The target is the UPF0738 protein MJG50_12915 from Bacillaceae, possibly a single domain of it.

Target sequence: MQKHIEINNFQLLNDKLMLEGNCSNISTDSLKASGQMLVDSDSYAFIYKLENEQEYIYVRLTIELWTALKNVINNRLPVVLQLNGLKIELENIIEELTYLISNIEGNANYGEEMVAKVEEAFL

Starting minibinder sequence: MKTKAEKRAEHIADNFIEFGDGEFYEAEDNPDQYVLEKDGIQDFFTKDELEKGLDVLLKRLKQ

Modelled complex:
């Protein structure tokens, strides 16, 4: 079963976006940003992959975060995830997110509602 | 230091392993795009990206 981190709080600051994630079953010893993202069109989420030596862990960036992510792109802000006292910068998130948005724009393969939501929030 | 294209090829190879029992298909409305999908999670890539990702994957499998 794929391990997920849900974002339960966020704060858009002048110099960064802070995300607070919730995970009780994931070791943080070797946990780091992978620089890769995916799309979950069924649940209207972008996925940022974290990795350790054994597996990927999916950070779910659901639709309530998308306005803040638009600001991240526009102002080129870093995004930092806090997990149990550990802080991880989500490297490469602007490049990856911009690439995914460009793939989704006008692309019915993602589903009409997903396309409409992405276009409304980011374009 | 890897280029964007080399990083992308590595990501595609990783995803083929990770999504091994998922679905792979050619995008219907965009003939130069391919989709690797599992449980609603998708990775889209061009034909050139696919070819480079499969090259990486094949090299890993031969090791």
């Amino acid at each position: 079963m794929q391990k997920h981190i849900e974002i339960n709080n966020f704060q858009l600051l002048n110099d960064k976006l802070m995300l607070e994630g919730n995970c009780s079953n994931i070791s943080t010893d070797s946990l780091k940003a992978s620089g890769q993202m995916l799309v979950d069109s069924d649940s209207y989420a972008f996925i940022y992959k974290l990795e350790n030596e054994q597996e990927y862990i999916y950070v779910r960036l659901t639709i309530e975060l998308w306005t803040a992510l638009k600001n991240v792109i526009n102002n080129r802000l870093p995004v930092v995830l806090q997990l149990n006292g550990l802080k991880i910068e989500l490297e490469n998130i602007i490049e990856e997110l911009t690439y995914l948005i460009s793939n989704i724009e006008g692309n019915a393969n993602y589903g009409e509602e997903m396309v409409a939501k992405v276009e409304e929030a980011f374009l | 230091m890897k280029t964007k294209a080399e990083k992308r090829a590595e990501h595609i190879a990783d995803n083929f392993i990770e999504f091994g029992d998922g679905e792979f298909y050619e995008a219907e409305d965009n003939p130069d795009q391919y989709v690797l999908e599992k449980d609603g999670i998708q990775d889209f890539f061009t034909k050139d990206e696919l070819e480079k990702g499969l090259d990486v994957l094949l090299k890993r499998l031969k090791q």

All structures and binding outcomes here are model predictions, not experimental findings.

How does the binder substitution Gly40Asn compare with the starting design, the first incumbent?

Result: The two are about level in the prediction, so the incumbent stays. The loop glycine makes a backbone-to-backbone hydrogen bond with target Ser41, whereas asparagine rests against target Asp42. One contact appears to make up for the other.

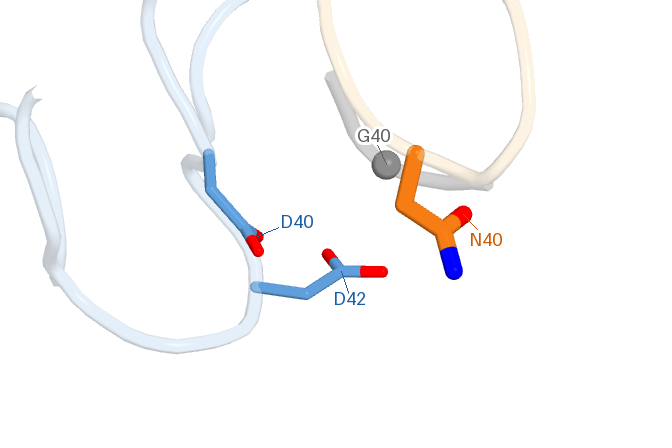
Gly40Asn is shown with the old residue in gray, the new one in orange and target Asp40 and Asp42 in blue. Each close-up shows one of several predicted models, with close polar atoms joined by dashes; the text goes by what most predictions agree on, which may be fewer bonds.

What does Gln42Glu do in the binder's third strand?

Result: Predicted binding is essentially unchanged, and glutamine stays. Glutamate gives up packing against target Tyr110 and gains a hydrogen bond to target Ser41. Both residues pair with the backbone of target Val39 through their own main chain, which may explain the tolerance.

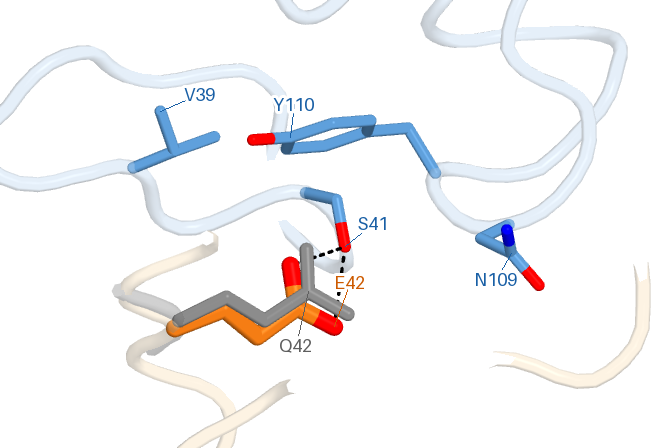
Gln42Glu appears with target Val39, Ser41, Asn109 and Tyr110.

How does the double mutant His11Arg+Asp55Lys fare?

Result: By the model, it is about as likely to bind as the incumbent, and it is set aside. In the binder's first helix, His11 lies against target Gln36 and hydrogen-bonds to it. Arginine keeps the packing but trades the bond for a salt bridge to target Glu96, while binder Arg8 gains a hydrogen bond to target Tyr99. Position 55, in the second helix, has no lasting contact with the target in either form.

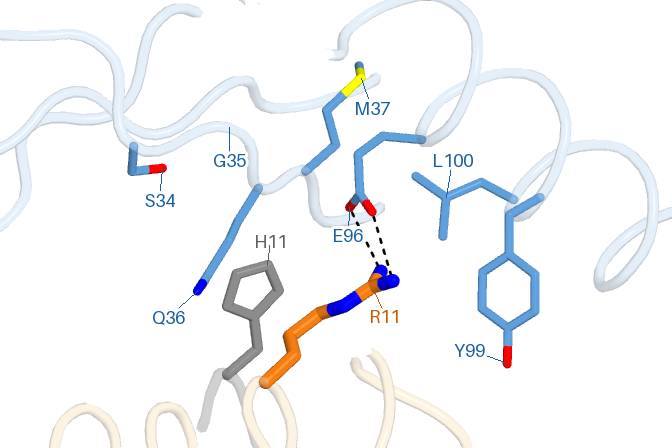
His11Arg is drawn with target residues including Gln36, Glu96 and Tyr99.

What follows from Gln33Tyr+Ile41Glu?

Result: This mutant comes out behind in the prediction and is dropped. In the incumbent, loop residue Gln33 hydrogen-bonds to target Asn107, and Ile41 of the third strand nestles against target Leu38, Asp40 and Tyr58. The mutant cannot be placed reliably, so its contacts are unknown. A carboxylate plausibly suits neither a leucine nor an acidic neighbor, but the tyrosine at binder position 33 could also be responsible.

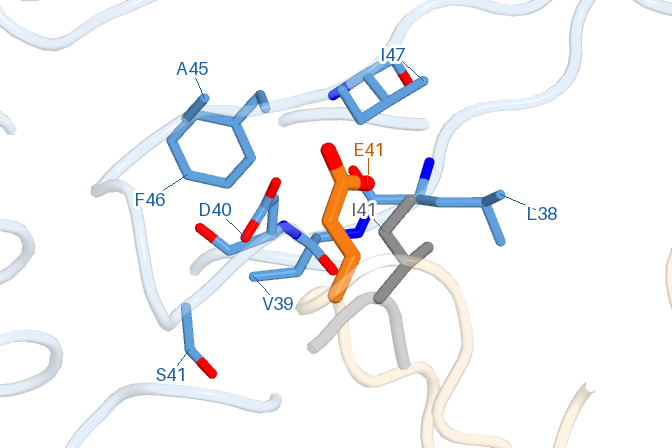
Ile41Glu is overlaid on the earlier design's pose, near target Leu38, Asp40 and Ile47.

Does Asp14Val, in the binder's first helix, alter the prediction?

Result: Hardly at all, and aspartate is retained. Its hydrogen bonds to target Gln36 and Tyr56 give way to valine packing against that same tyrosine. An aromatic ring with a hydroxyl can serve polar or nonpolar partners, and here the two arrangements seem comparable.

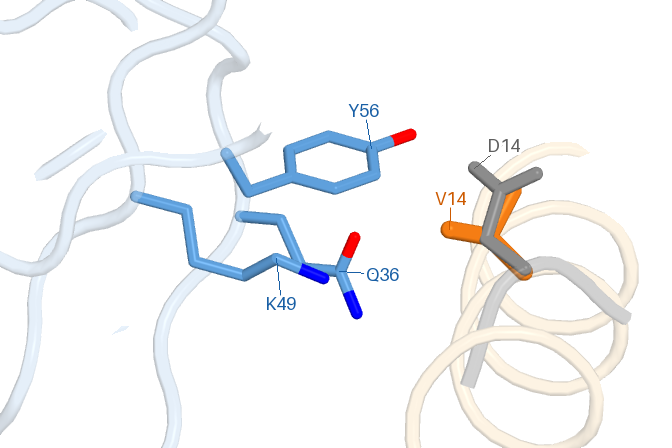
Asp14Val is seen beside target Gln36, Lys49 and Tyr56.

Where does Arg8Phe+Asp14Ile stand against the incumbent?

Result: It is less likely to bind, by the model, and is not kept. Binder Arg8 only grazes target Tyr99, while binder Asp14 hydrogen-bonds to target Gln36 and Tyr56. With both helix positions hydrophobic, no dependable binding geometry emerges. The tolerance for valine at 14 casts some suspicion on Arg8Phe, but isoleucine is bulkier and neither substitution is tested alone.

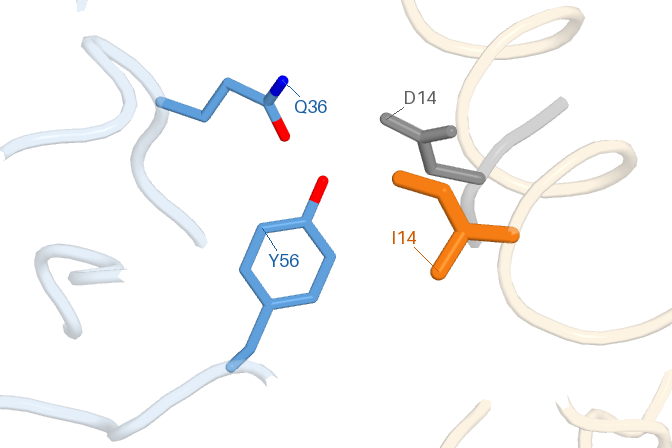
Asp14Ile is shown with target Gln36 and Tyr56.

What is the effect of His11Arg+Phe44Pro?

Result: The prediction is roughly a tie, leaving the incumbent in place. Binder Arg11 again lies against target Gln36 and forms a salt bridge with target Glu96. In the third strand, Phe44 contacts target Asn109 and Tyr110, whereas proline meets target Leu100 and Asn103. Packing is relocated, which may be why the pair is tolerated.

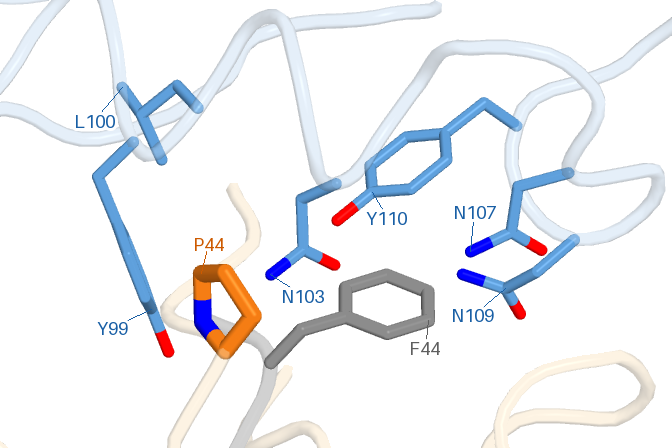
Phe44Pro appears among target Leu100, Asn103, Asn109 and Tyr110.

How does the single mutant His11Phe do?

Result: It comes out ahead in the prediction and becomes the incumbent. Phenylalanine cannot make histidine's hydrogen bond to target Gln36, but its packing extends across target Gly35, Gln36 and Glu96. A broad nonpolar ring probably suits the exposed backbone of a glycine and the methylene groups of the two polar side chains. Nearby, binder Arg8 gains a salt bridge to target Glu96, and binder Asn15 a hydrogen bond to target Gln36.

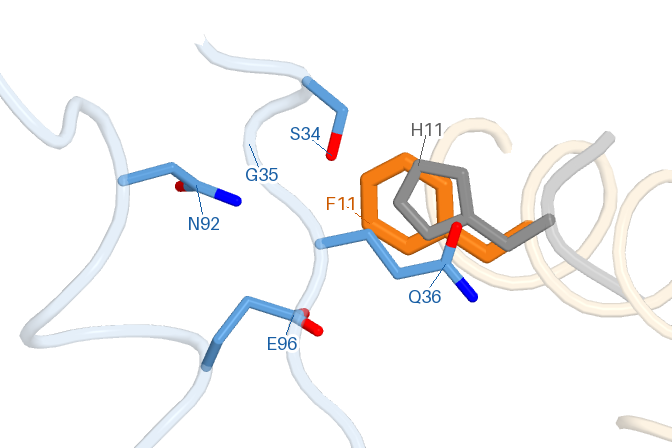
His11Phe is drawn with target Gly35, Gln36, Asn92 and Glu96.

With Phe11 in the binder, what does Ile41Asn do?

Result: The mutant falls far behind in the prediction, so isoleucine stays. Ile41 sits against target Leu38 and Asp40 in the incumbent, and with asparagine the model finds no convincing placement. The two side chains are similar in size, which suggests that the nonpolar character is what matters beside the target's leucine. This also fits the earlier mutant containing Ile41Glu.

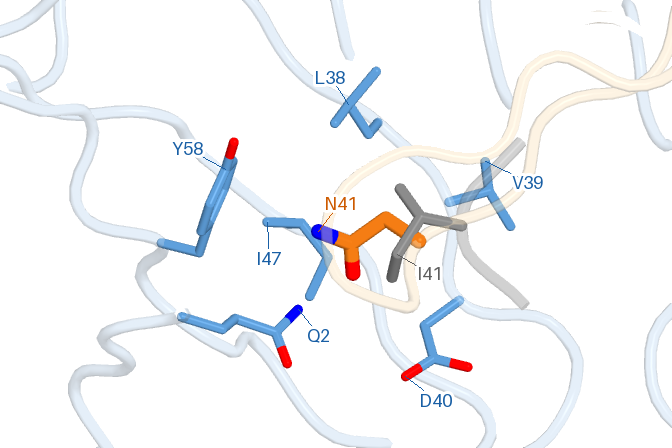
Ile41Asn is shown among target Leu38, Asp40, Ile47 and Tyr58.

How does the binder's third strand respond to Gln42Thr+Phe44Pro?

Result: By the model, binding becomes far less likely, and the pair is discarded. In the incumbent, Gln42 pairs with the backbone of target Val39 and hydrogen-bonds to target Ser41. Binder Phe44 has a backbone hydrogen bond to target Tyr99 and leans on target Asn109 and Tyr110. The mutant's position on the target is uncertain. Proline can disturb a strand, yet it is tolerated alongside His11Arg, so the cause may be the threonine, the combination or the changed background.

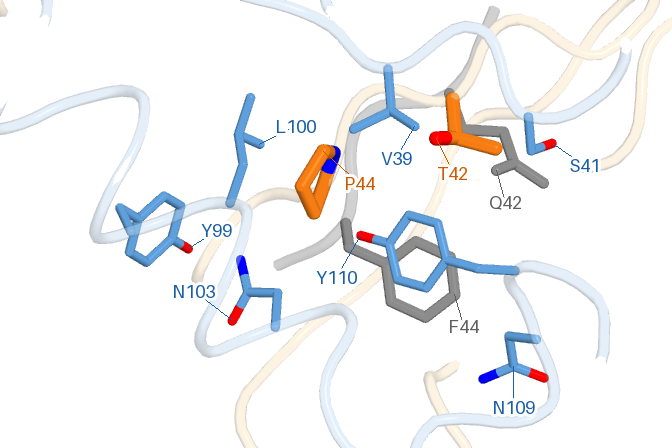
Gln42Thr+Phe44Pro appears with target Val39, Ser41, Tyr99, Asn109 and Tyr110.

What happens with Glu49Pro in the binder's second helix?

Result: This mutant is far less likely to bind, by the model, and the incumbent holds. The glutamate hydrogen-bonds to target Tyr99, while the proline version yields no trustworthy complex. Proline lacks an amide hydrogen and restricts the backbone, so a distorted helix may matter more than the missing side-chain bond.

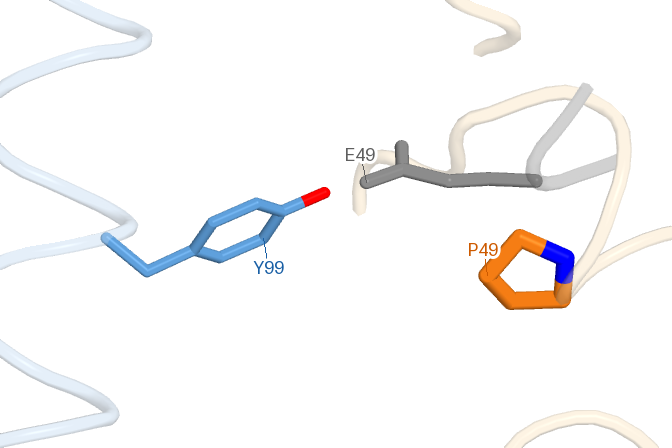
Glu49Pro is seen next to target Tyr99.

How does Arg8Lys+Gln33Ala compare?

Result: It comes out far behind in the prediction, and neither substitution is kept. Binder Arg8 forms a salt bridge with target Glu96 and lies along target Tyr99, while binder Gln33 only brushes target Asn103 and Asn107. Lysine preserves the charge but lacks arginine's flat guanidinium group, and alanine removes an amide. Either could contribute, and without a reliable structure for the mutant the contacts cannot decide.

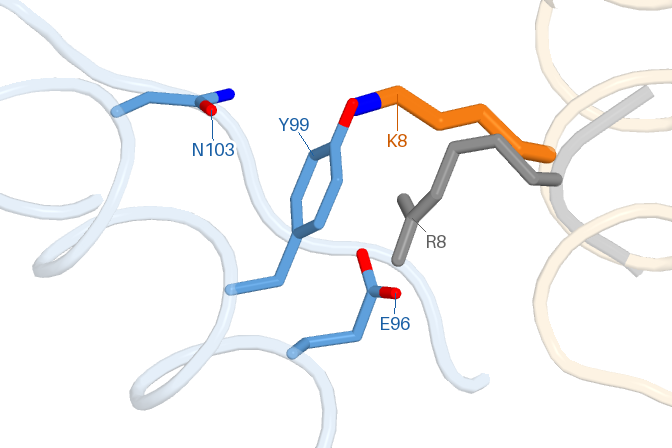
Arg8Lys is overlaid on the earlier design's pose, with target Glu96, Tyr99 and Asn103.

What does Glu18Gln do in the binder's first helix?

Result: The model makes binding far less likely, so glutamate remains. Glu18 forms a salt bridge with target Lys49, packs against target Tyr56 and Tyr58, and hydrogen-bonds to the latter. Glutamine has nearly the same shape but no charge, and the mutant has no well-defined docking position. The negative charge facing the target's lysine is therefore probably the important feature.

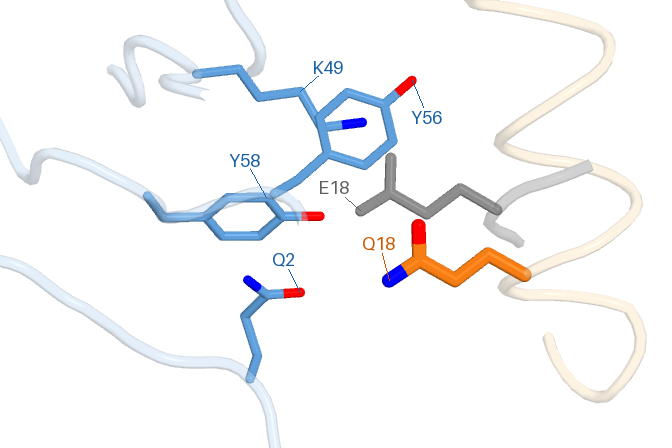
Glu18Gln is drawn with target Lys49, Tyr56 and Tyr58.

How does the loop substitution Asp29Ile fare?

Result: It trails the incumbent by a wide margin in the prediction and is dropped. Binder Asp29 makes only glancing contact with target Ala108 and Asn109, and the mutant cannot be positioned with any certainty. These contacts do not explain so large a change. Aspartate often stabilizes turns, so an effect on the loop's shape is one possibility.

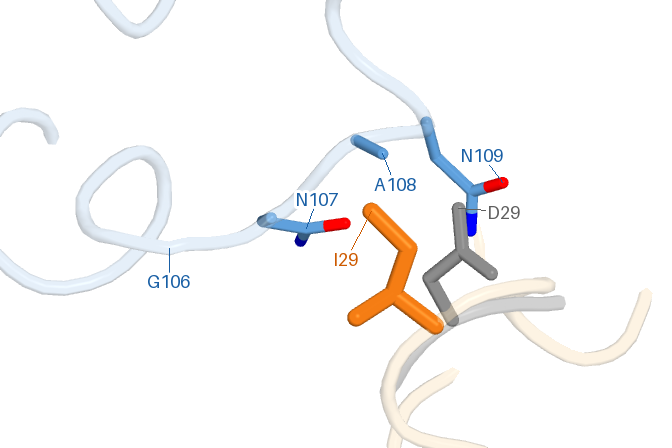
Asp29Ile is overlaid on the earlier design's pose, beside target Gly106, Asn107, Ala108 and Asn109.

What comes of Phe44Ile in the binder's third strand?

Result: The mutant comes out far ahead in the prediction, giving a new incumbent with Phe11 and Ile44. Isoleucine keeps the packing against target Asn109 and Tyr110, while the backbone hydrogen bond shifts from target Tyr99 to target Asn103. Elsewhere, binder Gln33 gains a hydrogen bond to target Asn109, and binder Ile41 reaches target Ile47. Binder Arg8 exchanges its salt bridge to target Glu96 for a hydrogen bond to target Tyr99. Isoleucine is smaller and branched at the beta carbon, a shape that favors strands, and the scattered changes suggest that it lets the binder seat more snugly.

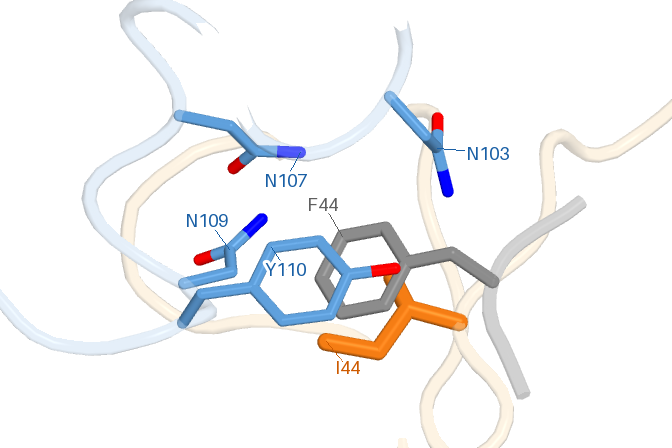
Phe44Ile is shown with target Asn103, Asn107, Asn109 and Tyr110.

On this incumbent, what is the effect of Phe11Met?

Result: By the model, the mutant is less likely to bind, and phenylalanine stays. Methionine still touches target Gln36 and Glu96 but no longer covers target Gly35, and binder Asp43 loses its contact with target Leu38. Hydrophobicity alone seems insufficient here, since a flexible chain does not reproduce the flat face of the ring.

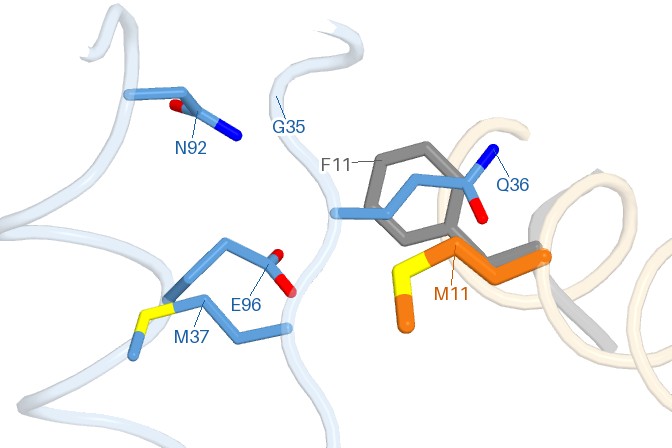
Phe11Met appears near target Gly35, Gln36 and Glu96.

Where does Asn15Asp+Thr46Asp land?

Result: The pair is more likely to bind, by the model, and both substitutions join the incumbent. In the first helix, Asn15 hydrogen-bonds to target Lys49. Aspartate turns this into a salt bridge and also hydrogen-bonds to target Gln36, while binder Lys7 gains a hydrogen bond to target Asn92. Binder loop position 46 has no persistent target contact before or after. Another acid near the target's lysine makes chemical sense, but an indirect contribution from Thr46Asp cannot be excluded.

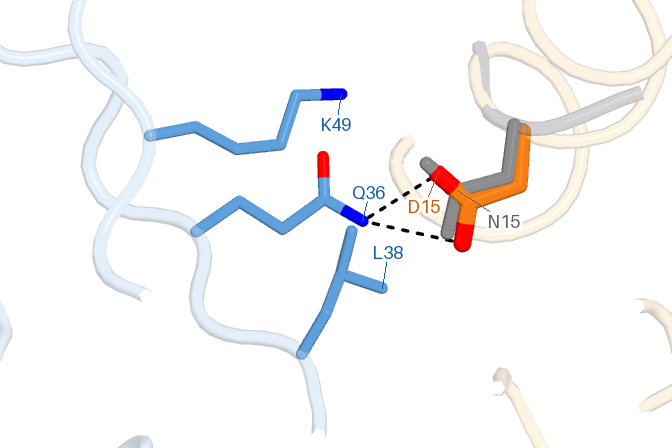
Asn15Asp is drawn with target Gln36, Leu38 and Lys49.

How does Asp15Glu+Glu49Tyr compare?

Result: It finishes about even in the prediction, so the incumbent is unchanged. Binder Glu15 keeps the hydrogen bond to target Gln36 but loses the salt bridge to target Lys49. At binder position 49, tyrosine merely skims target Tyr99, to which glutamate is hydrogen-bonded. Binder Gln42 gains packing against target Val39. Either that gain compensates, or the lost interactions are not essential.

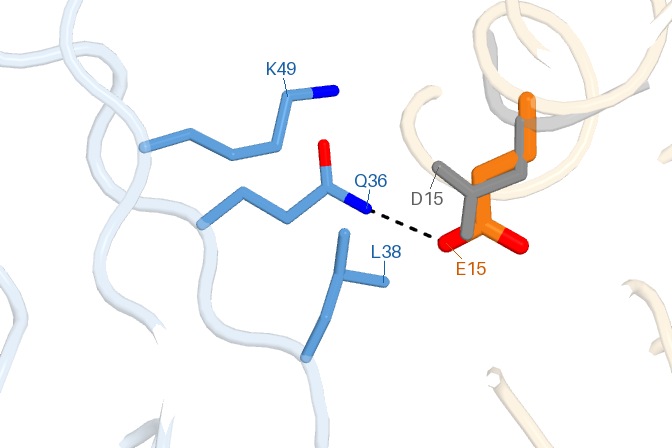
Asp15Glu is seen with target Gln36, Leu38 and Lys49.

The best design overall carries His11Phe+Asn15Asp+Phe44Ile+Thr46Asp. It comes out far ahead of the starting design in the prediction, and its interface is modelled with confidence.

Final sequence: MKTKAEKRAEFIADDFIEFGDGEFYEAEDNPDQYVLEKDGIQDIFDKDELEKGLDVLLKRLKQ

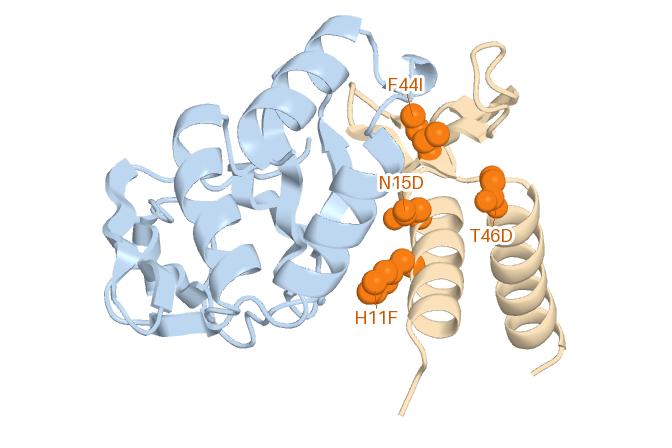
The whole final complex has the target in pale blue and the binder in pale orange, with side chains that differ from the start as orange spheres.

The predictions favor a binder that holds this target with both its first helix and its third strand. On the helix, they prefer phenylalanine at 11, spread over target Gly35, Gln36 and Glu96, to histidine or methionine. They strongly favor the charge of Glu18 beside target Lys49, Tyr56 and Tyr58. Binder Asp15 addresses the same lysine, although its benefit is seen only together with Asp46.

On the strand, they favor nonpolar Ile41 against target Leu38, Ile47 and Tyr58, and compact Ile44 against target Asn109 and Tyr110. Between them, binder position 42 pairs with the backbone of target Val39 as either glutamine or glutamate. Position 14 also has some latitude, accepting valine in the starting design.

The changes to avoid, by the model, are a polar side chain at binder position 41, loss of the charge at 18, proline at 49 and isoleucine at 29. Binder Arg8, against target Tyr99, and binder Gln33, hydrogen-bonded to target Asn103, Asn107 and Asn109 in the final design, are also prudent to keep, though the evidence for each comes only from double mutants.